# Sequential variants of a nanobody against PrcB C-terminal

The target is PrcB C-terminal from *Noviherbaspirillum humi*. Structures and outcomes alike are computed, not measured: each verdict below rests on a predicted interface, not on a measured affinity. Residues are numbered sequentially along each chain, not by an antibody scheme.

Target sequence: MPSNSSFQASQSLSGTAPVQSLPFETLDRSSYSGVEQPLLTVVRDQNGWSDLWRVHTRLITPAPSQPSVDLARQMVIGVFAGTKPNGCHGIQVREITLDQGVMTVRYQEETPGPQSMCAQALTAPSHLITTAAFAGEVRFLKQP

Starting nanobody, the first current lead: EVQLVESGGGLVQAGGSLRLSCVASGITLGDGPSAWYRQPPGNERDWVATISKDTTAYADSVKGRFTVSRDNAKNTLYLQMNSLEPEDTATYYCWDFRENIWGQGTLVTVSS

Structure prediction before any mutation:
């Protein structure tokens, strides 16, 4: 007699699978964003996306076309470093995970080392990505 | 004239709660991103939370304890802060990305 079928153990409804990375796709990476302060944001509606794109691109001539995003199925995540004194700064989304109803966006800011040779111009690094729409909590975690 | 005015700061003991408000005038906050920042004494201004329409996002250090919300009828951004810790001591600012303007800030001091 199977003493507690492994069938019941395999029916564990918790879905004990490990935390998994979610795919995402870059919409834009720029050193010249019009978003001049550090900002981490999620946008799920077309008006919000158009507003963010307009502000993001306001310093670029000619204005680049807004990437098309199917906001019924996707959402936009933006990470903006704000204005920096030189071209050695950067920011990027590294990983997106979903665990127990919480989406975590892991991002990294690059800063120059003490001896870096950097373009001496103001920059505002940014990374805009799209990923599957998610209605739950989103948090941002800065990586070293 | 366009202004953001923060209020609701004060002295509170660890474990306590405060609700900050940011009232906008001269502009409409709308549905686009609005954010809270904080500047601890002697440190740089750090991002805390963003709201865009119904979507919220939080810094890891405050998630679970802070809630950002917006009342468009009152043109007001809110930050509900619970379970306050001494490390939350800072001047708190709101910011509007469309006009790129800051409020004057409201000081929160959390005593141990």
């Amino acid at each position: 007699m199977p003493s507690n079928s492994s069938f019941q153990a395999s029916q564990s409804l918790s879905g004990t699978a490990p935390v998994q990375s979610l795919p995402f796709e870059t919409l834009d990476r720029s050193s010249y964003s019009g978003v001049e302060q550090p900002l981490l944001t999620v946008v799920r509606d077309q008006n919000g996306w158009s507003d963010l794109w307009r502000v993001h691109t306001r310093l670029i001539t000619p204005a680049p076309s807004q990437p098309s995003v199917d906001l019924a199925r996707q959402m936009v995540i933006g990470v903006f470093a704000g204005t920096k004194p030189n071209g050695c700064h950067g920011i990027q989304v590294r990983e997106i995970t979903l665990d127990q109803g919480v989406m975590t966006v892991r991002y990294q800011e690059e800063t120059p080392g003490p001896q870096s040779m950097c373009a001496q111009a103001l920059t505002a690094p940014s990374h805009l990505i799209t990923t599957a729409a998610f209605a739950g909590e989103v948090r941002f975690l800065k990586q070293p | 004239e366009v202004q953001l005015v923060e209020s609701g700061g004060g002295l509170v003991q660890a474990g306590g709660s405060l609700r900050l408000s940011c009232v906008a005038s001269g502009i409409t906050l709308g549905d686009g991103p609005s954010a809270w920042y904080r500047q601890p004494p002697g440190n740089e201004r750090d991002w805390v939370a963003t709201i865009s329409k119904d979507t919220t996002a939080y810094a890891d250090s405050v998630k679970g304890r802070f809630t950002v919300s917006r009342d468009n009828a009152k043109n007001t951004l809110y930050l509900q802060m619970n379970s306050l810790e001494p490390e939350d001591t800072a001047t708190y600012y709101c910011w509007d990305f469309r006009e790129n303007i800051w409020g004057q800030g409201t000081l929160v001091t959390v005593s141990s």

## 1. F97D

The edit F97D, in CDR3, is predicted to destabilize the complex strongly, and the current lead stays as it is. Phe97 of the binder rests against Asp51, Leu52 and Val55 on a target helix. With Asp97 the model no longer places the binder reliably, so no new contacts can be read. A likely reason is that a negative charge suits neither the nonpolar Leu52 and Val55 nor the acidic Asp51.

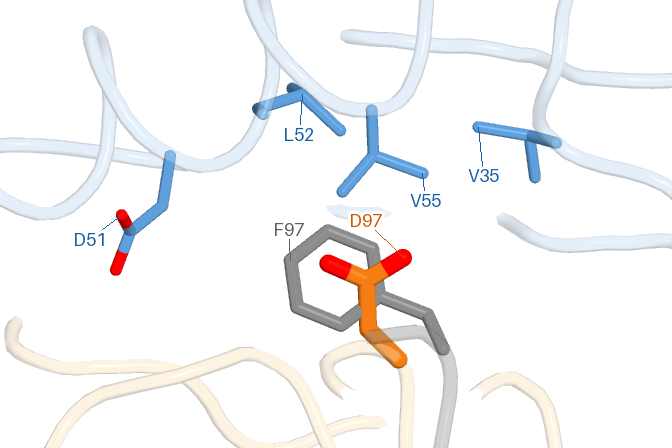
Close-up of F97D laid onto the earlier design's pose, with the old side chain gray, the new one orange and target residues Val35, Asp51, Leu52 and Val55 blue. In every panel, a dashed line is a polar contact in that particular model; the text counts only contacts that most of the models share.

## 2. S52Y and N100S

Together, S52Y in CDR2 and N100S in CDR3 are expected to reduce affinity greatly, so the pair is not carried forward. Ser52 only grazes the target strand at Thr41, Val42 and Val43, while Asn100 hydrogen-bonds to the target's Glu36. The variant has no trustworthy pose. The bulk of tyrosine may be hard to fit where serine sat, but the pair alone cannot show which edit does the harm.

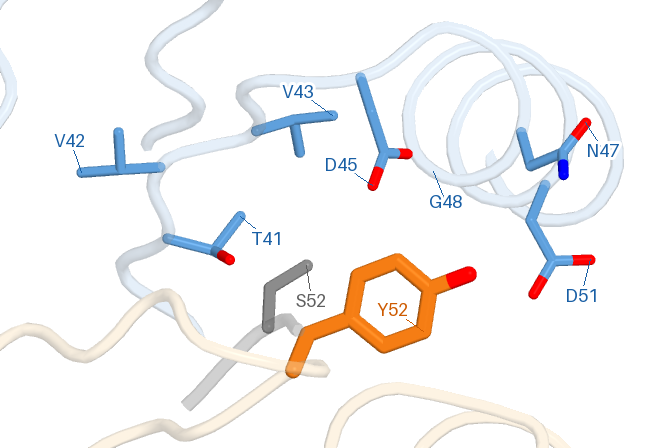
Close-up of S52Y, with target residues Thr41, Val42, Val43, Asp45, Asn47, Gly48 and Asp51.

## 3. R98L

The edit R98L, in CDR3, is predicted to destabilize the complex, and the current lead is kept. Arg98 forms a salt bridge with the target's Asp51, although it also lies near the like-charged Arg54, and its backbone hydrogen-bonds to the target's Arg58. Leu98 merely leans on Asp51. Neighboring Phe97 shifts from Asp51 toward the target's Val35 and Leu39. Loss of the salt bridge probably contributes, since leucine carries no charge.

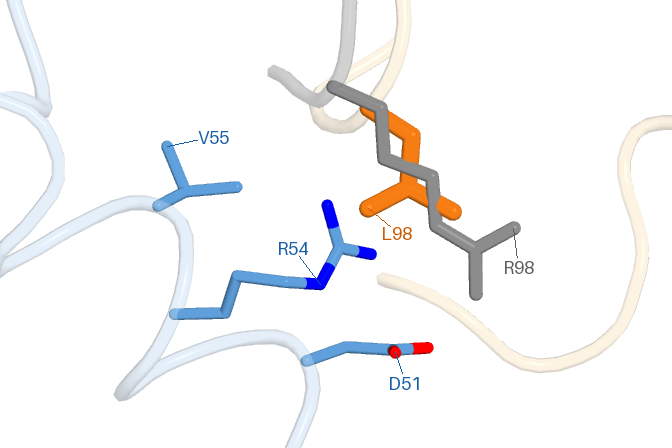
Close-up of R98L, with target residues Asp51, Arg54 and Val55.

## 4. T55W

A large loss of affinity is expected from T55W, an edit in CDR2, and the current lead is unchanged. Thr55 sits against the target's Val42 and Arg44 and hydrogen-bonds to Arg44. No dependable pose emerges with Trp55. The far larger indole, which replaces a small polar side chain, may not fit this part of the interface.

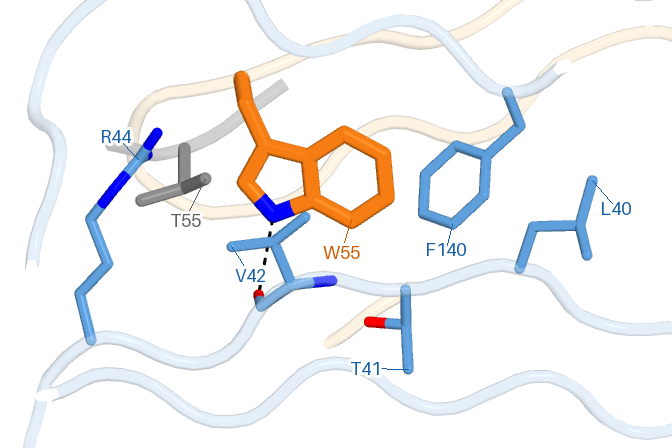
Close-up of T55W, with target residues Leu40, Thr41, Val42, Arg44 and Phe140.

## 5. G30S and F97G

The variant combining G30S in CDR1 with F97G in CDR3 is predicted to destabilize the complex strongly, and neither edit is retained. Gly30 has no steady contact with the target, whereas Phe97 covers Asp51, Leu52 and Val55. The binder cannot be placed with confidence once both have changed. Glycine has no side chain to cover the nonpolar helix residues, which may matter here, but the two edits are not separated.

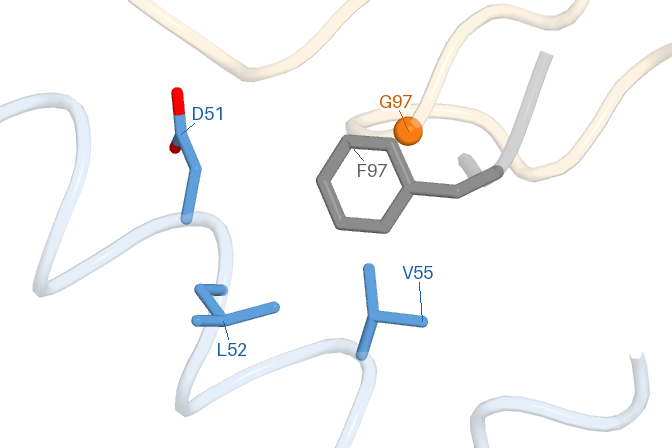
Close-up of F97G, with target residues Asp51, Leu52 and Val55.

## 6. W95Y

The CDR3 edit W95Y is expected to reduce affinity, so Trp95 remains in the current lead. This tryptophan lies against the target's Gln37 and Leu39; Tyr95 keeps Gln37 but loses Leu39. Elsewhere, the binder's Thr50 and Phe97 both gain contact with Leu39, Phe97 leaves Asp51 and Val55, and Lys53 forms a salt bridge with Asp45. Tyrosine's smaller, more polar ring is plausibly a poorer partner for Leu39.

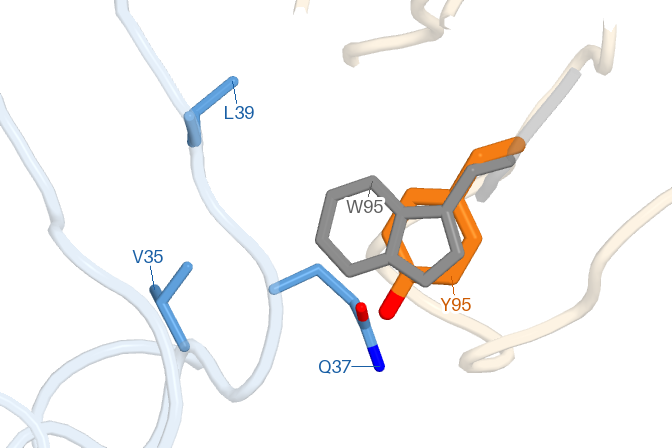
Close-up of W95Y, with target residues Val35, Gln37 and Leu39.

## 7. S52N

The single edit S52N, in CDR2, is predicted to destabilize the complex strongly, and the current lead is again kept. Ser52 touches Thr41, Val42 and Val43 of the target only lightly. With Asn52 there is no reliable pose to compare. Asparagine is larger than serine and still polar, which may suit the space beside two valines poorly.

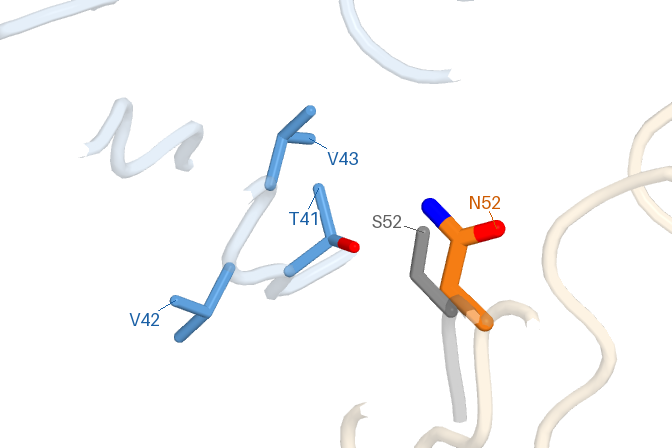
Close-up of S52N, with target residues Thr41, Val42 and Val43.

## 8. T56Y

The edit T56Y, also in CDR2, is expected to reduce affinity greatly, and it is not adopted. Thr56 has only a marginal contact with the target's Val138, and so does Tyr56. The binder's Lys53 even gains a salt bridge with Asp45. These contacts do not explain so large a predicted loss.

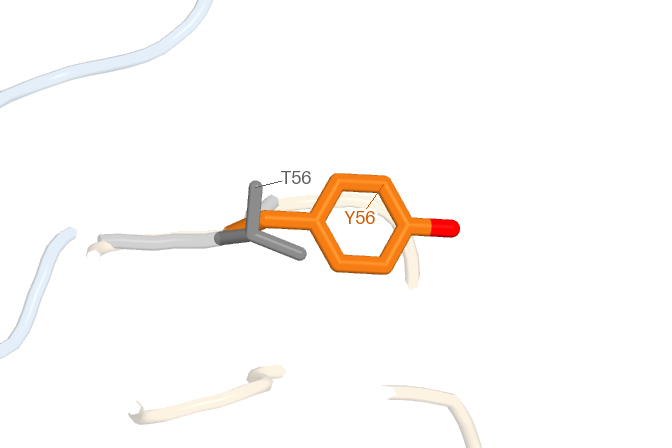
Close-up of T56Y; no target residue is close enough to be drawn.

## 9. N100S

Taken alone, N100S in CDR3 is predicted to destabilize the complex, and Asn100 stays in the current lead. Asn100 hydrogen-bonds to the target's Glu36, while Ser100 keeps only a faint contact with it. The binder's Thr50 gains contact with Leu39. Serine's shorter side chain may be less able to hold the polar interaction with Glu36.

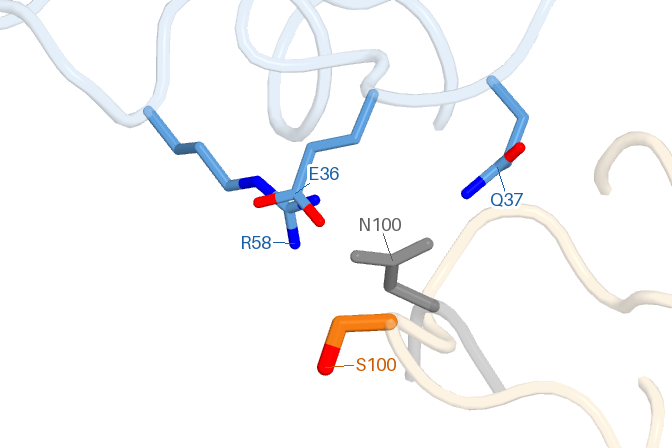
Close-up of N100S, with target residues Glu36, Gln37 and Arg58.

## 10. F97L

The edit F97L, in CDR3, is expected to enhance affinity, and the variant becomes the current lead. Phe97 meets Asp51, Leu52 and Val55 of the target; Leu97 keeps the two nonpolar partners and gives up Asp51. The hydrogen bond between the binder's Asn100 and Glu36 is also lost. Leucine preserves the nonpolar character of this position, but the listed contacts become fewer, so they do not account for the gain.

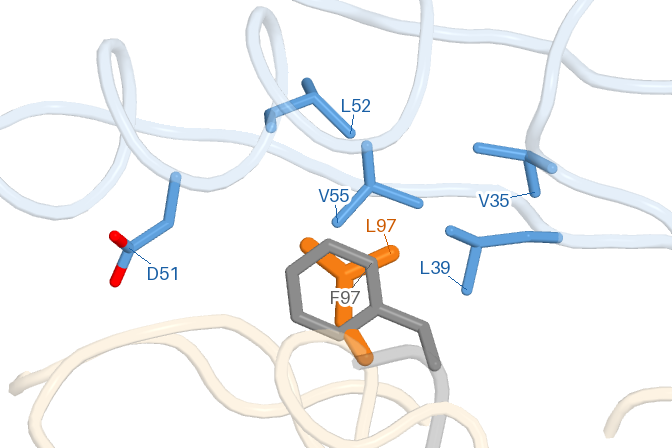
Close-up of F97L, with target residues Val35, Leu39, Asp51, Leu52 and Val55.

## 11. D31L

The CDR1 edit D31L is predicted to destabilize the complex strongly, leaving the current lead in place. Asp31 has no steady target contact, and Leu31 only skims Asn47, Gly48 and Asp51. Elsewhere the binder gains two salt bridges, Asp60 with Arg139 and Arg98 with Asp51, but Tyr58 and Asp60 lose their backbone hydrogen bonds with Phe140. Losing those bonds to the target strand may outweigh the new charge pairs.

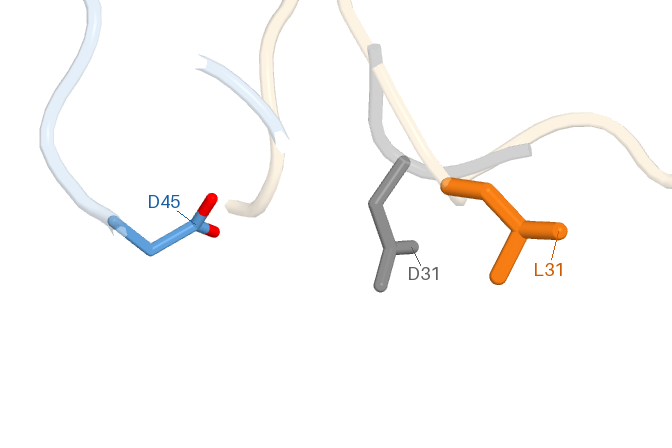
Close-up of D31L, with target residue Asp45.

## 12. N100D

With N100D, in CDR3, affinity is expected to fall greatly, and the edit is rejected. In the current lead, Asn100 lies loosely near the target's Glu36, Gln37 and Arg58. Asp100 instead places a negative charge close to Glu36, and repulsion between the two is a likely cause. The binder's Asp31 also comes near the like-charged Asp45, and Trp47 loses contact with Leu39.

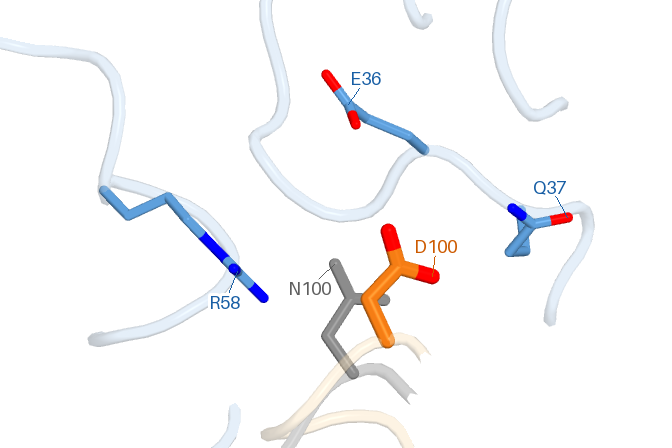
Close-up of N100D, with target residues Glu36, Gln37 and Arg58.

## 13. T56S

The edit T56S, in CDR2, is predicted to leave the stability of the complex about the same, and the current lead is retained. Thr56 and Ser56 each make only a marginal contact with the target's Val138. The binder's Trp47 loses its contact with Leu39, without a visible cost. Serine and threonine are both small and carry a hydroxyl, which fits the near-neutral result.

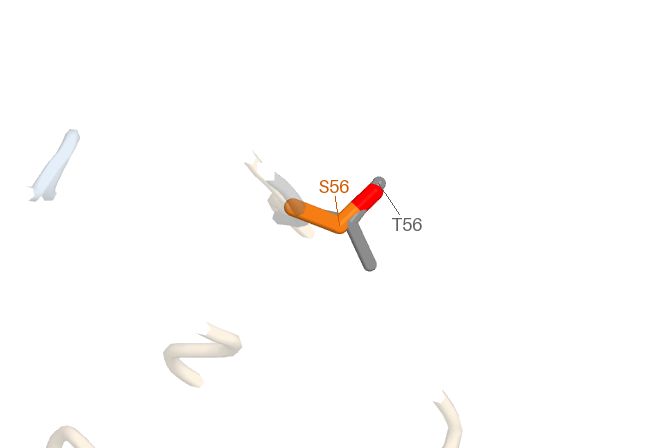
Close-up of T56S; no target residue is close enough to be drawn.

## 14. S34T and R98L

The pair S34T in CDR1 and R98L in CDR3 is expected to enhance affinity, and both edits enter the current lead. Residue 34 has no steady target contact before or after. Arg98 in this lead rests on Asp51 without a salt bridge, and Leu98 does the same, so less is given up than when R98L was tried beside Phe97. The binder's Leu97 also gains contact with Val35. The separate shares of the two edits remain unknown.

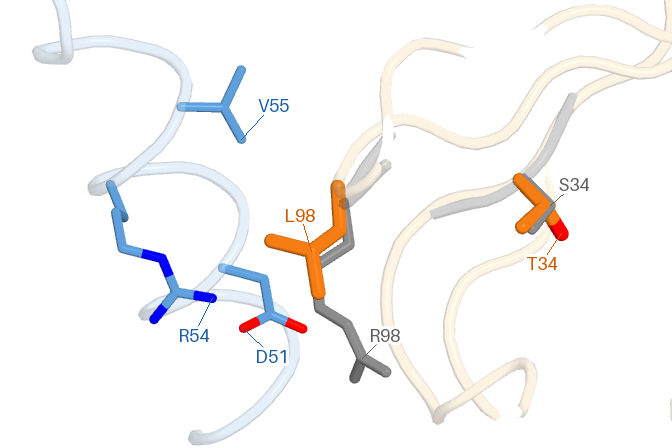
Close-up of R98L and S34T, with target residues Asp51, Arg54 and Val55.

## 15. T50K and T55I

Combining T50K with T55I, both in CDR2, is predicted to destabilize the complex strongly, and the current lead remains. Thr50 hydrogen-bonds to the backbone of the target's Leu40 and touches Thr41; Thr55 sits against Val42 and Arg44. The variant yields no credible pose. Lysine's long, charged side chain may be a poor substitute for threonine, but the pair does not isolate either edit.

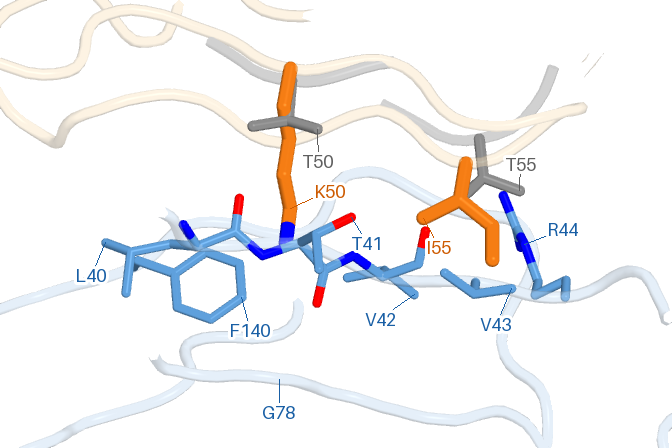
Close-up of T50K and T55I laid onto the earlier design's pose, with target residues Leu40, Thr41, Val42, Val43, Arg44, Gly78 and Phe140.

## 16. L98G

The edit L98G, in CDR3, is expected to reduce affinity, so Leu98 stays. Leu98 rests on the target's Asp51, a contact that Gly98 lacks, though its backbone hydrogen-bonds to Arg54. Around it, the binder's Ser52 gains a hydrogen bond to the backbone of Val42 and Tyr37 touches Gln37. Against this, Lys53 leaves Asp45 and nears the like-charged Arg44, Thr55 leaves Arg44, and Tyr58 loses its backbone bond with Phe140. The missing side chain is one plausible cause.

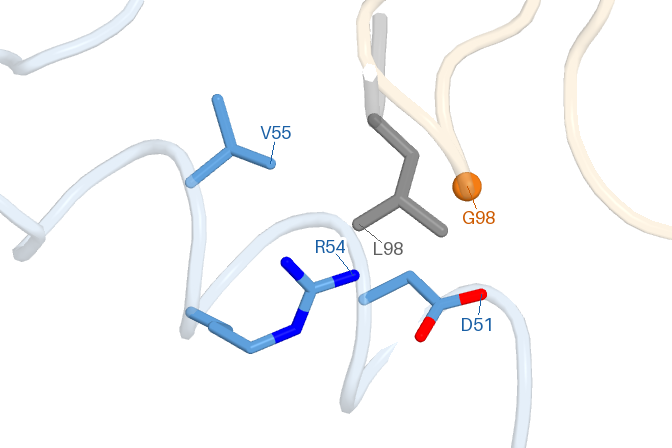
Close-up of L98G, with target residues Asp51, Arg54 and Val55.

## 17. P33F

The CDR1 edit P33F is predicted to stabilize the complex, and the variant becomes the current lead. Pro33 only brushes the target's Thr41, Val43 and Gly48, whereas Phe33 lies firmly against all three and reaches Leu52. The binder's Asn100 regains its hydrogen bond to Glu36, and Thr50 exchanges Thr41 for Leu39, while Leu97 loses Leu52. The larger, nonpolar aromatic ring probably helps by covering more of this surface.

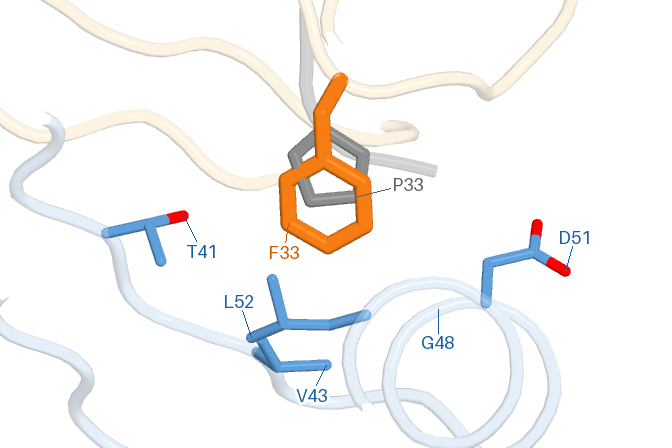
Close-up of P33F, with target residues Thr41, Val43, Gly48, Asp51 and Leu52.

## The final design

The P33F variant is the best design overall. It carries P33F, S34T, F97L and R98L, and is predicted to bind far better than the starting nanobody.

Final sequence: EVQLVESGGGLVQAGGSLRLSCVASGITLGDGFTAWYRQPPGNERDWVATISKDTTAYADSVKGRFTVSRDNAKNTLYLQMNSLEPEDTATYYCWDLLENIWGQGTLVTVSS

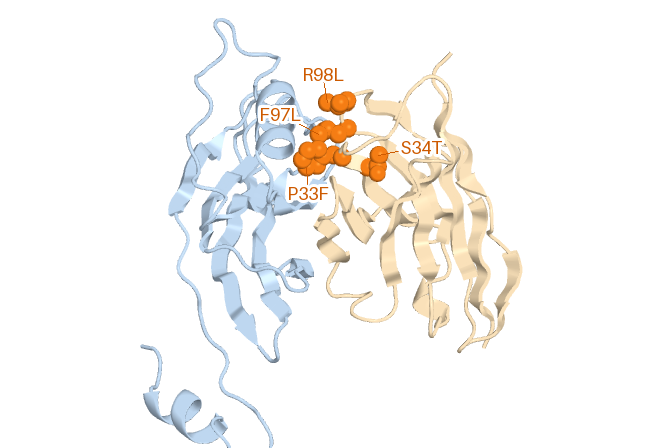
The whole final complex, with the target pale blue, the binder pale orange and the side chains that differ from the start shown as orange spheres.

## What this target favors in a binder

The predictions favor nonpolar side chains facing the target's helix and the adjoining strand. At position 33, phenylalanine is preferred to proline. At 97, leucine is preferred to phenylalanine and aspartate should be avoided; glycine also fares badly, though only alongside G30S. At 98, leucine is preferred to glycine once Leu97 is present, but its advantage over arginine is seen only together with S34T. Tryptophan is the better choice at 95, against Gln37 and Leu39.

Polar positions need closer matching. Asn100 suits the area near Glu36 better than serine, and much better than the like-charged aspartate. In CDR2, the predictions favor keeping Ser52, Thr50 and Thr55: asparagine at 52 and tryptophan at 55 are strongly disfavored, while the evidence against Tyr52, Lys50 and Ile55 comes only from paired edits. Position 56 accepts threonine or serine but not tyrosine, and Asp31 is best kept, although neither residue has a firm target contact.

The untested Tyr37, Trp47, Tyr58 and Asp60 also hold the final interface, through Pro38, Leu40 and the strand from Val138 to Leu141, so keeping them is the cautious choice. Above all, the predictions advise against adding negative charge beside Glu36 or Asp51, and against bulk in the CDR2 positions that now hold small side chains.